# Fitting a helical minibinder to a MerR family regulator

The binder covers a patch of the target where short helices present threonines, an alanine, a tyrosine and glutamates beside a cluster of arginines, most of them on a loop. The target is a MerR family transcriptional regulator from Alphaproteobacteria, possibly just one domain of it.

Target sequence: MASAGMTIGDAAARTQCTPATIRYYEEIGLLRPVGRGANGRRAYGHPEIHRLRFIRRCRDLNFPIDDIRSLLDVMDARAPSCLSARDLTLQHLETVRARRIELEALERTLKTMAATCTDACVARPASQCALIVDLAT

Starting binder, a minibinder of 87 residues: GRRKYSDSELLQAMERQMSEFFEDFAFDLEDAGDKGGIKKVKEDGYADLREHYRHIYDYLIENNASEELFALIFAMYEAALEIVLAA

In silico complex, binder last:
Amino acid sequence: MASAGMTIGDAAARTQCTPATIRYYEEIGLLRPVGRGANGRRAYGHPEIHRLRFIRRCRDLNFPIDDIRSLLDVMDARAPSCLSARDLTLQHLETVRARRIELEALERTLKTMAATCTDACVARPASQCALIVDLAT
Amino acid sequence: GRRKYSDSELLQAMERQMSEFFEDFAFDLEDAGDKGGIKKVKEDGYADLREHYRHIYDYLIENNASEELFALIFAMYEAALEIVLAA
């Protein structure tokens, strides 16, 4: 059963993607259409596995699909230089920093809301819970 | 998105991915050999369809798909799930 190329299930297992994710990447053009083996089944080779792992790592870093498309252009030598990959990474870093600031603000808000619910609040009916009343407005 | 697709183009993309799913599912069923293998293929297929729907839903949102297309895609997914579970 070790034929030339892997099935979509094998490729998914090797790249920690799902078959649905691989089909999606093919549909949106991140992965090139793959060839077919003698049995008519799609066959994934090492170049496809390498590319899927690259995409997976970019997703792990929360790069959006459009940025991954641009990074793949660099990998495929369709971008003018490695500087475009650096610039995309620096842009993404600023996005991550902004999200961190937003999460820090959310954390402060949640701490304040939790602080309005003391041990005495736990003994009260839900209709008198300041936390629930505040969330309900 | 950068490019806006028509409802027809989105439906065609959905149909292509669904066709590829059932092609893979049929191959996996053929390879399974016994009740335990078939049960696993069905379980994996169910999970695969749910993930496929998540991708399509996001794609429809990004492209401002009509409510009619959302309803059609959901109905196609429910039908696909029934086929997988009945296999």

Every structure and binding verdict here comes from computation, not measurement. Each trial mutates the template, meaning the best binder so far.

## Acidic side chains and the target's arginines

Is p.Asp28Gly + p.Glu51Leu affinity-enhancing, affinity-reducing or affinity-neutral? Affinity-reducing, by prediction, and no reliable binding arrangement emerges. In the template, Asp28 on the first helix forms a salt bridge with target Arg41, and Glu51 on the second rests against target Thr18 and Ala20. Both charges go, and glycine may loosen its helix, so either mutation could be responsible.

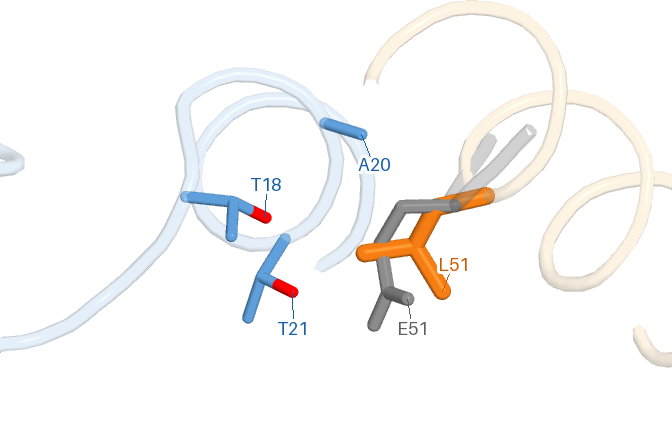
The p.Glu51Leu mutation beside target Thr18, Ala20 and Thr21, with the old side chain gray, the new one orange and target residues blue. The close-ups each come from a single predicted structure, whose polar contacts are dashed; the text goes by what most predictions agree on, which may be fewer bonds.

Would p.Arg2Ile + p.Ala13Lys + p.Asp24Val + p.His52Lys be worth keeping? No, predicted binding declines sharply, and the binder's placement becomes uncertain. Binder Arg2 and His52 only graze the target, and Ala13 lies against target Glu27. Binder Asp24, however, pairs with target Arg23 and Arg42. Valine cannot do that, making it the leading suspect.

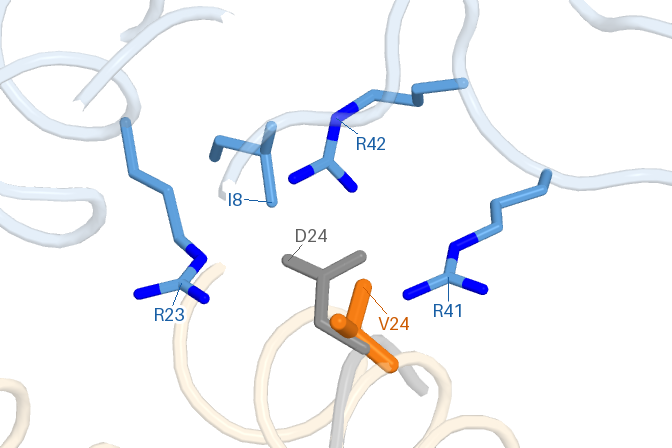
The p.Asp24Val mutation, overlaid on the template's pose, near target Ile8, Arg23, Arg41 and Arg42.

What does p.Asp48Ser + p.Glu51Arg do to affinity? It lowers predicted affinity greatly, leaving no trustworthy complex. Binder Asp48 ordinarily pairs with target Arg23 and hydrogen-bonds to the backbone of target Ala20. Serine is shorter and uncharged, while the new arginine brings positive charge toward an already basic surface. Both plausibly hurt.

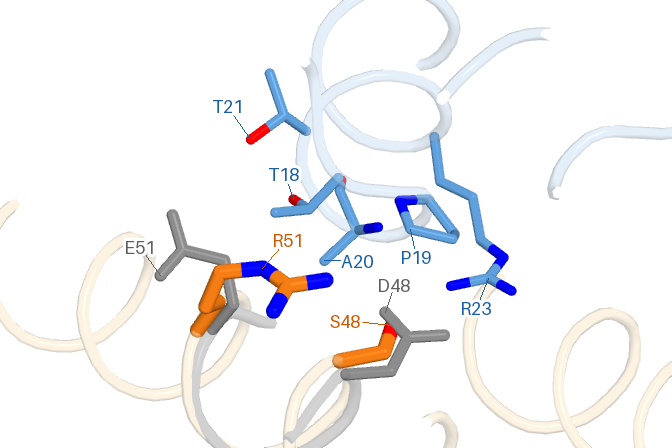
The p.Asp48Ser and p.Glu51Arg mutations, overlaid on the template's pose, near target Thr18 to Thr21 and Arg23.

What happens to binding when the binder carries p.Glu20Leu? It is predicted to improve, and this becomes the template. Binder Glu20 sits close to target Glu26, another negative charge. Leucine keeps the packing against target Arg42 and probably helps by removing that repulsion. Binder Gln17 also gains hydrogen bonds to target Glu27 and the backbone of target Arg23, although binder Glu23 loses its bridge to target Arg42.

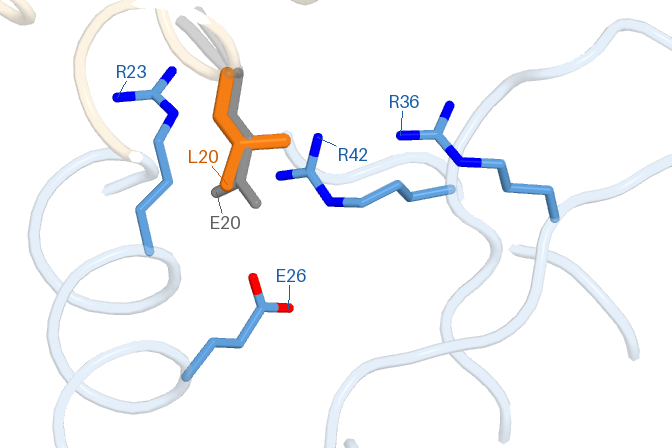
The p.Glu20Leu mutation among target Arg23, Glu26, Arg36 and Arg42.

Is it true that p.Asp24Ala would favor binding? False; the prediction turns strongly against binding and finds no dependable fit. Alanine cannot replace the salt bridges from binder Asp24 to target Arg23 and Arg42. Because this mutation comes alone, it shows that the aspartate matters in its own right.

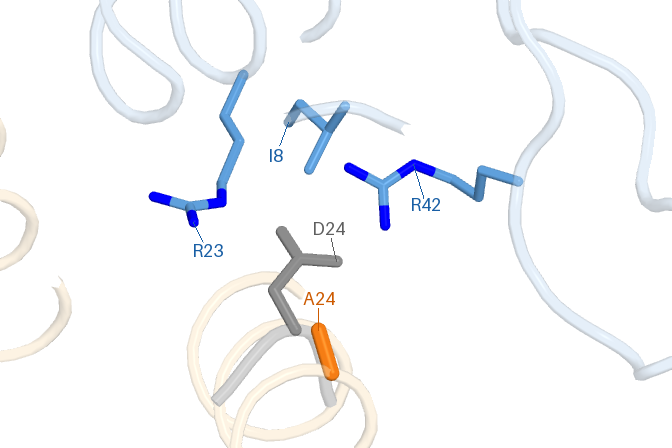
The p.Asp24Ala mutation, overlaid on the template's pose, near target Ile8, Arg23 and Arg42.

## The first helix along the target's loop

How would you categorise p.Phe21Ile + p.Phe27Tyr? It is predicted to reduce affinity. Isoleucine still contacts target Arg23, and tyrosine still lies against target Arg41, even adding a hydrogen bond to the backbone of target Asn39. Elsewhere, binder Gln17 stops packing against target Glu27, and binder Tyr59 leaves target Tyr24. Those losses may outweigh the new bond.

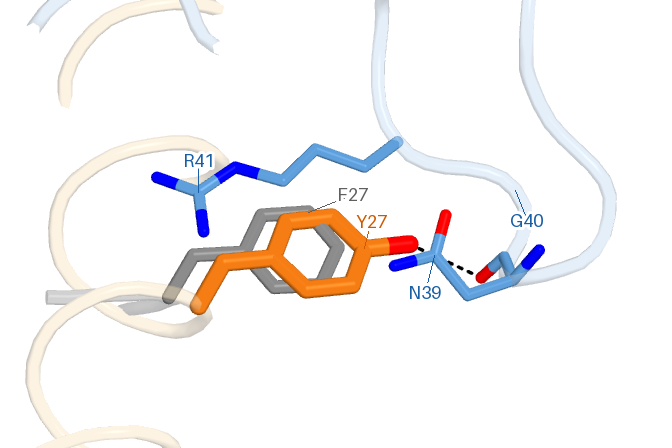
The p.Phe27Tyr mutation beside target Asn39, Gly40 and Arg41.

If p.Phe22Leu + p.Phe27Asn + p.Ile56Met + p.Ala87Val were adopted, would binding benefit? Yes, modelled binding improves, and all four enter the template. Asparagine keeps the old phenylalanine's contact with target Arg41 and adds a hydrogen bond, while binder Glu30 gains a salt bridge to that arginine. On the second helix, methionine reaches target Tyr24, which isoleucine does not steadily touch. Binder positions 22 and 87 stay out of the interface, but no mutation can be credited individually.

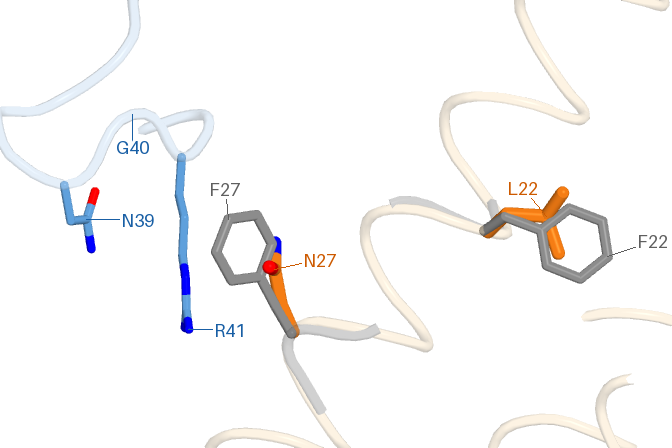
The p.Phe27Asn and p.Phe22Leu mutations, with target Asn39, Gly40 and Arg41.

## The helical face around target Ala20 and Glu27

What does p.Asp48Ala + p.Glu62Ala do to affinity? Computed affinity falls steeply, with no convincing placement. Binder Glu62 merely brushes target Tyr24, so the likelier cause is losing the bonds from binder Asp48 to target Arg23 and the Ala20 backbone.

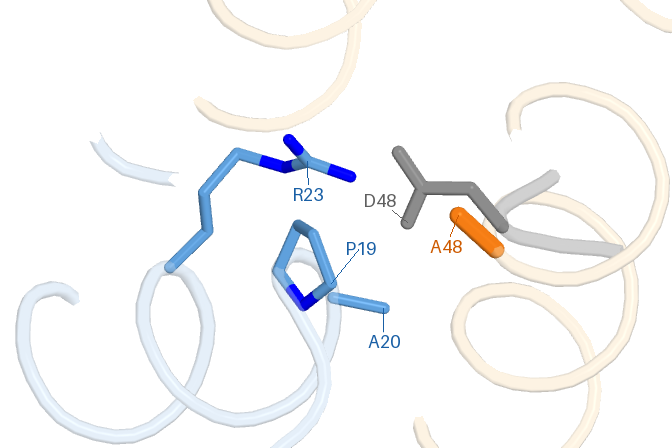
The p.Asp48Ala mutation, overlaid on the template's pose, near target Pro19, Ala20 and Arg23.

What happens to binding with p.Ala13Lys + p.Arg16Asn + p.Asn27Tyr + p.His55Leu? It is predicted to stay about level, so the template stands. The salt bridge to target Glu27 passes from binder position 16 to the new lysine, which may compensate. Tyrosine keeps the packing against target Arg41, and leucine still covers target Ala20, Thr21 and Tyr24. Each gives up a hydrogen bond, so neither bond appears essential.

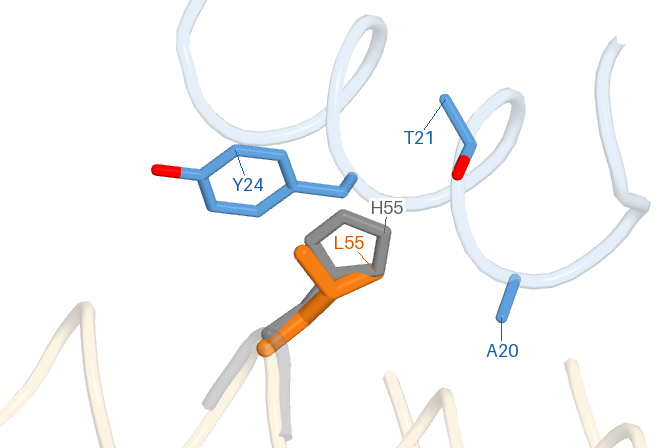
The p.His55Leu mutation against target Ala20, Thr21 and Tyr24.

True or false: would p.Arg16Lys + p.Glu23Gln + p.Glu30Leu + p.Asp48Glu favor binding? False; it is expected to disfavor binding heavily, and the complex is poorly defined. In the template, these residues form salt bridges with target Glu27, Arg36, Arg41 and Arg23, respectively. Two mutations remove the charge, and two keep it but alter its reach. Their effects cannot be separated.

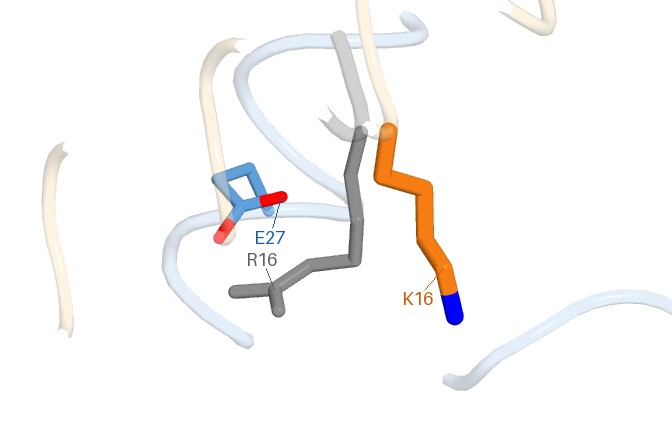
The p.Arg16Lys mutation, overlaid on the template's pose, near target Glu27.

Where does p.Asp48Leu + p.Glu51Lys fall: enhancing, reducing or neutral? It is strongly affinity-reducing in the model, which settles on no clear arrangement. Leucine cannot make the polar bonds of binder Asp48. Binder Glu51 by now hydrogen-bonds to target Thr18 and Thr21, and lysine cannot accept hydrogen bonds as a carboxylate does.

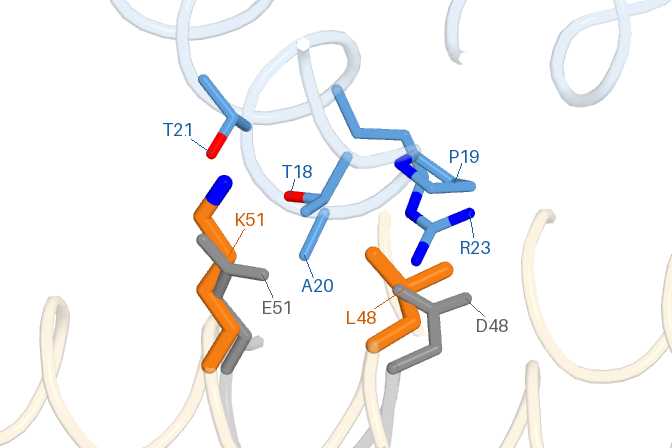
The p.Glu51Lys and p.Asp48Leu mutations, overlaid on the template's pose, near target Thr18 to Thr21 and Arg23.

## Around target Arg23 and beyond the contact face

Is p.Glu15Gln + p.Ala26Gly + p.Lys40Gln + p.Asn64Asp worth adopting? Not especially; predicted binding barely changes. None of these binder positions holds a steady contact with the target, before or after, which probably explains the tolerance.

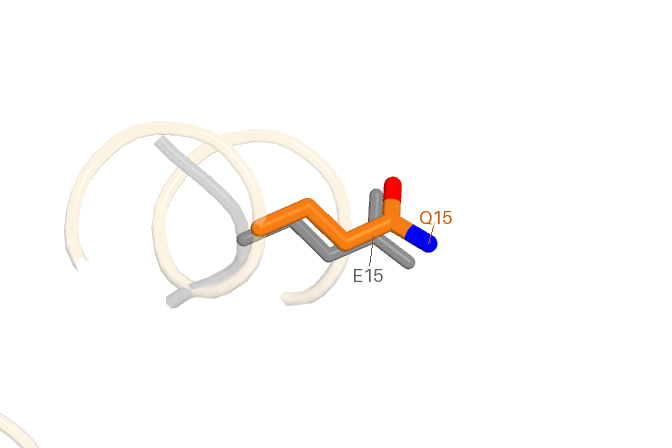
The p.Glu15Gln mutation, with no target residue close enough to draw.

What does p.Arg2Gln + p.Gln17His + p.Leu20Trp + p.Glu51Lys do to affinity? It lowers the prediction drastically, and no credible fit remains. The template's Arg2 pairs with target Asp66, its Gln17 bonds to target Arg23 and Glu27, and its Leu20 lies against target Arg42, where tryptophan may be too bulky. Lysine again displaces the glutamate that holds the target's threonines. Any of these could contribute.

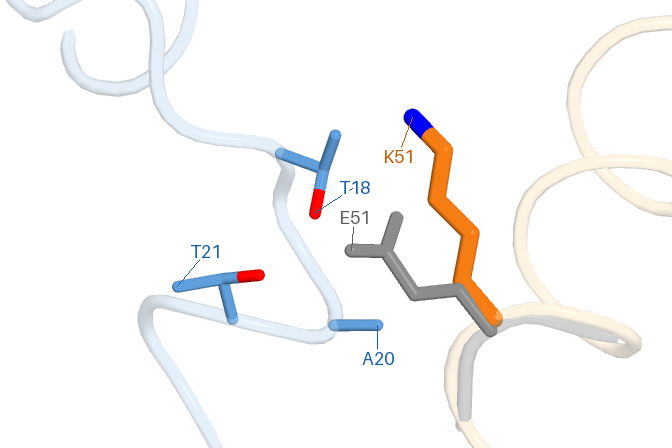
The p.Glu51Lys mutation, overlaid on the template's pose, near target Thr18, Ala20 and Thr21.

What happens when the binder carries p.Val41Ala + p.His52Thr? Binding is predicted to improve, and both join the template. Histidine only skims target Ala20, whereas threonine hydrogen-bonds to target Arg23, a residue that binder Phe21 stops touching. Binder position 41 has no steady contact either way, so the new hydroxyl is the likelier, though unproven, source of the gain.

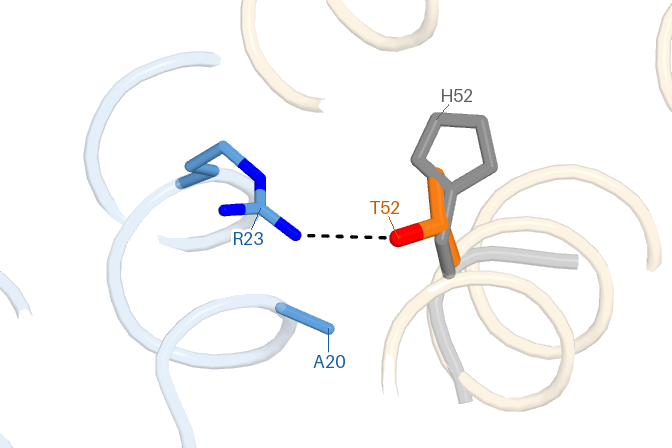
The p.His52Thr mutation beside target Ala20 and Arg23.

Is it true that p.Ala26Gly + p.Ile38Lys would favor binding? False; computed binding is essentially unaffected. Neither binder position engages the target. Binder Phe21 regains its contact with target Arg23 as binder Met56 loses its own with target Tyr24, with no evident net effect.

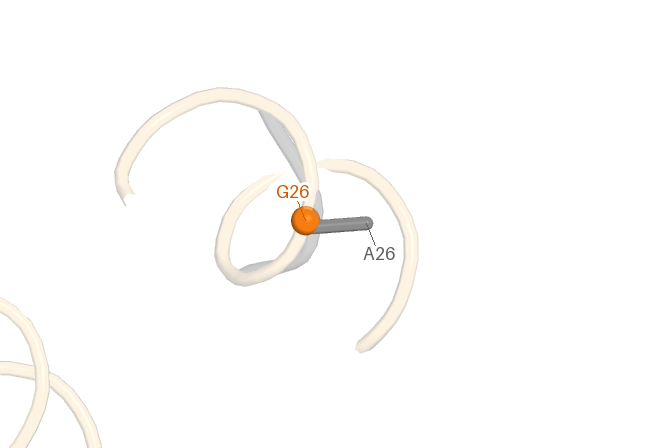
The p.Ala26Gly mutation, with no target residue near enough to show.

Which category suits p.Leu72Glu? Affinity-neutral, as modelled. This position on the binder's third helix has no lasting contact with the target. The same exchange between binder Phe21 and Met56 recurs, suggesting that both contacts are marginal.

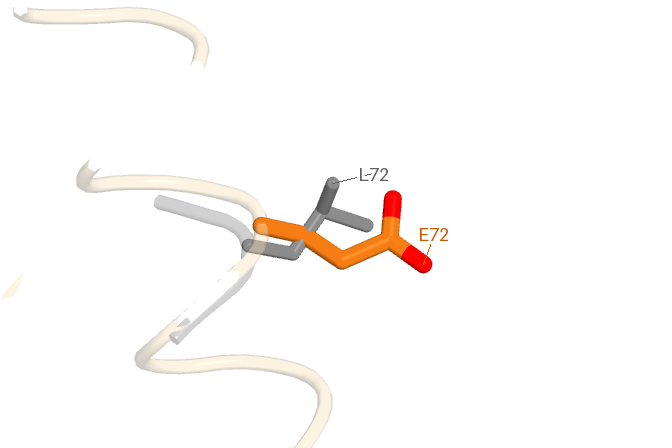
The p.Leu72Glu mutation, with no target residue within drawing range.

## Charges in and around the interface

Would p.Glu23Ile + p.Asp31Glu be worth keeping? No, predicted binding declines. Glutamate at binder position 31 preserves the salt bridge to target Arg41, but isoleucine at 23 loses the one to target Arg36 and offers nothing steady in return. That loss is the more probable cause.

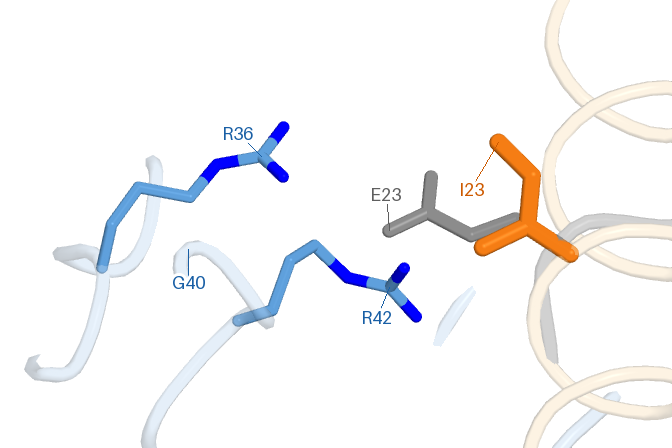
The p.Glu23Ile mutation near target Arg36, Gly40 and Arg42.

What does p.Gly1Leu + p.Arg16Glu + p.Asn27Thr + p.Thr52Val do to affinity? It lowers predicted affinity considerably. Glutamate turns a salt bridge with target Glu27 into a meeting of like charges. Valine, shaped like threonine but lacking its hydroxyl, loses the hydrogen bond to target Arg23, and binder Gln17 and Leu20 also leave that arginine. These changes probably dominate, since binder position 27 still touches target Arg41 and position 1 has only a faint contact to lose.

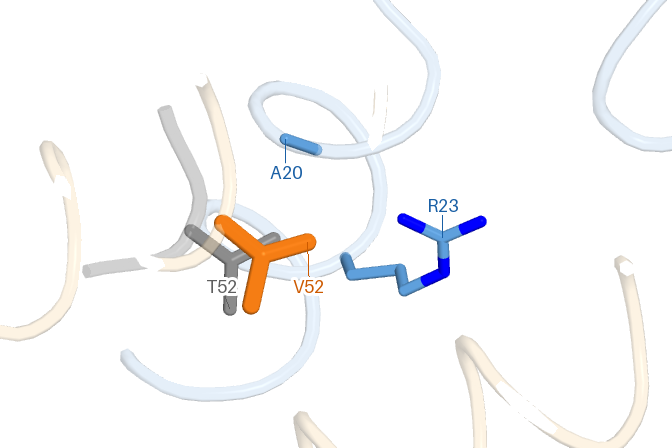
The p.Thr52Val mutation beside target Ala20 and Arg23.

What happens to binding with p.Lys35Glu? It is expected to stay level, and the template is unchanged. Neither side chain at this second-helix position steadily contacts the target, so added negative charge seems of little use without a partner nearby.

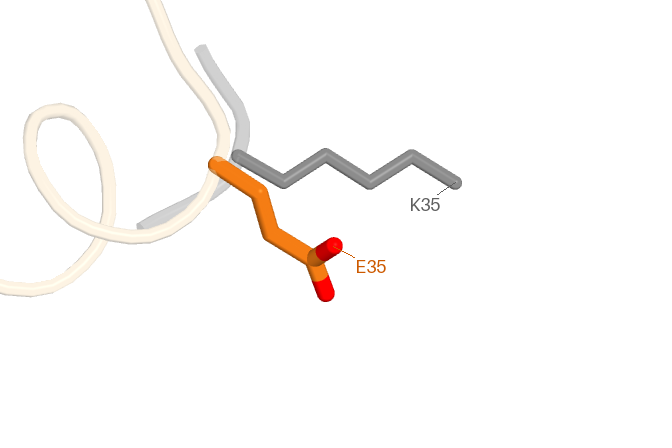
The p.Lys35Glu mutation, with no target residue close enough to appear.

## What this target wants from a binder

The best design carries p.Glu20Leu + p.Phe22Leu + p.Phe27Asn + p.Val41Ala + p.His52Thr + p.Ile56Met + p.Ala87Val. It is predicted to bind far better than the start, with a confidently modelled interface.

Its sequence is: GRRKYSDSELLQAMERQMSLFLEDFANDLEDAGDKGGIKKAKEDGYADLRETYRHMYDYLIENNASEELFALIFAMYEAALEIVLAV

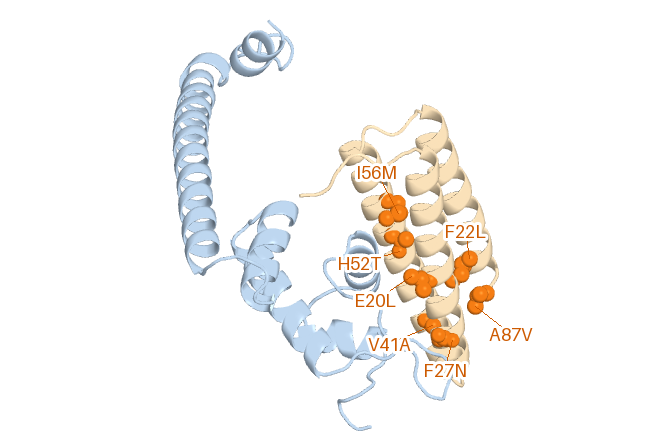
The whole final complex, with the target pale blue, the binder pale orange and side chains that differ from the start as orange spheres.

The predictions favor acids placed directly against the target's arginines: binder Asp24 at Arg23 and Arg42, binder Asp48 at Arg23, binder Glu23 at Arg36, and binder Glu30 and Asp31 at Arg41. Binder Glu51 suits the target's threonines. Only Asp24 is tested alone, but every variant replacing binder Asp48 or Glu51 fares worse.

Near the target's glutamates, the predictions favor leucine at binder position 20, glutamine at 17 and a positive charge within reach of target Glu27. Small polar side chains fit at binder positions 27 and 52, while binder His55, Met56 and Tyr59 cover target Tyr24.

They argue against stripping the paired acids, putting a positive charge at binder position 51, or setting an acid beside target Glu26 or Glu27. Mutations confined to positions outside the interface make little predicted difference.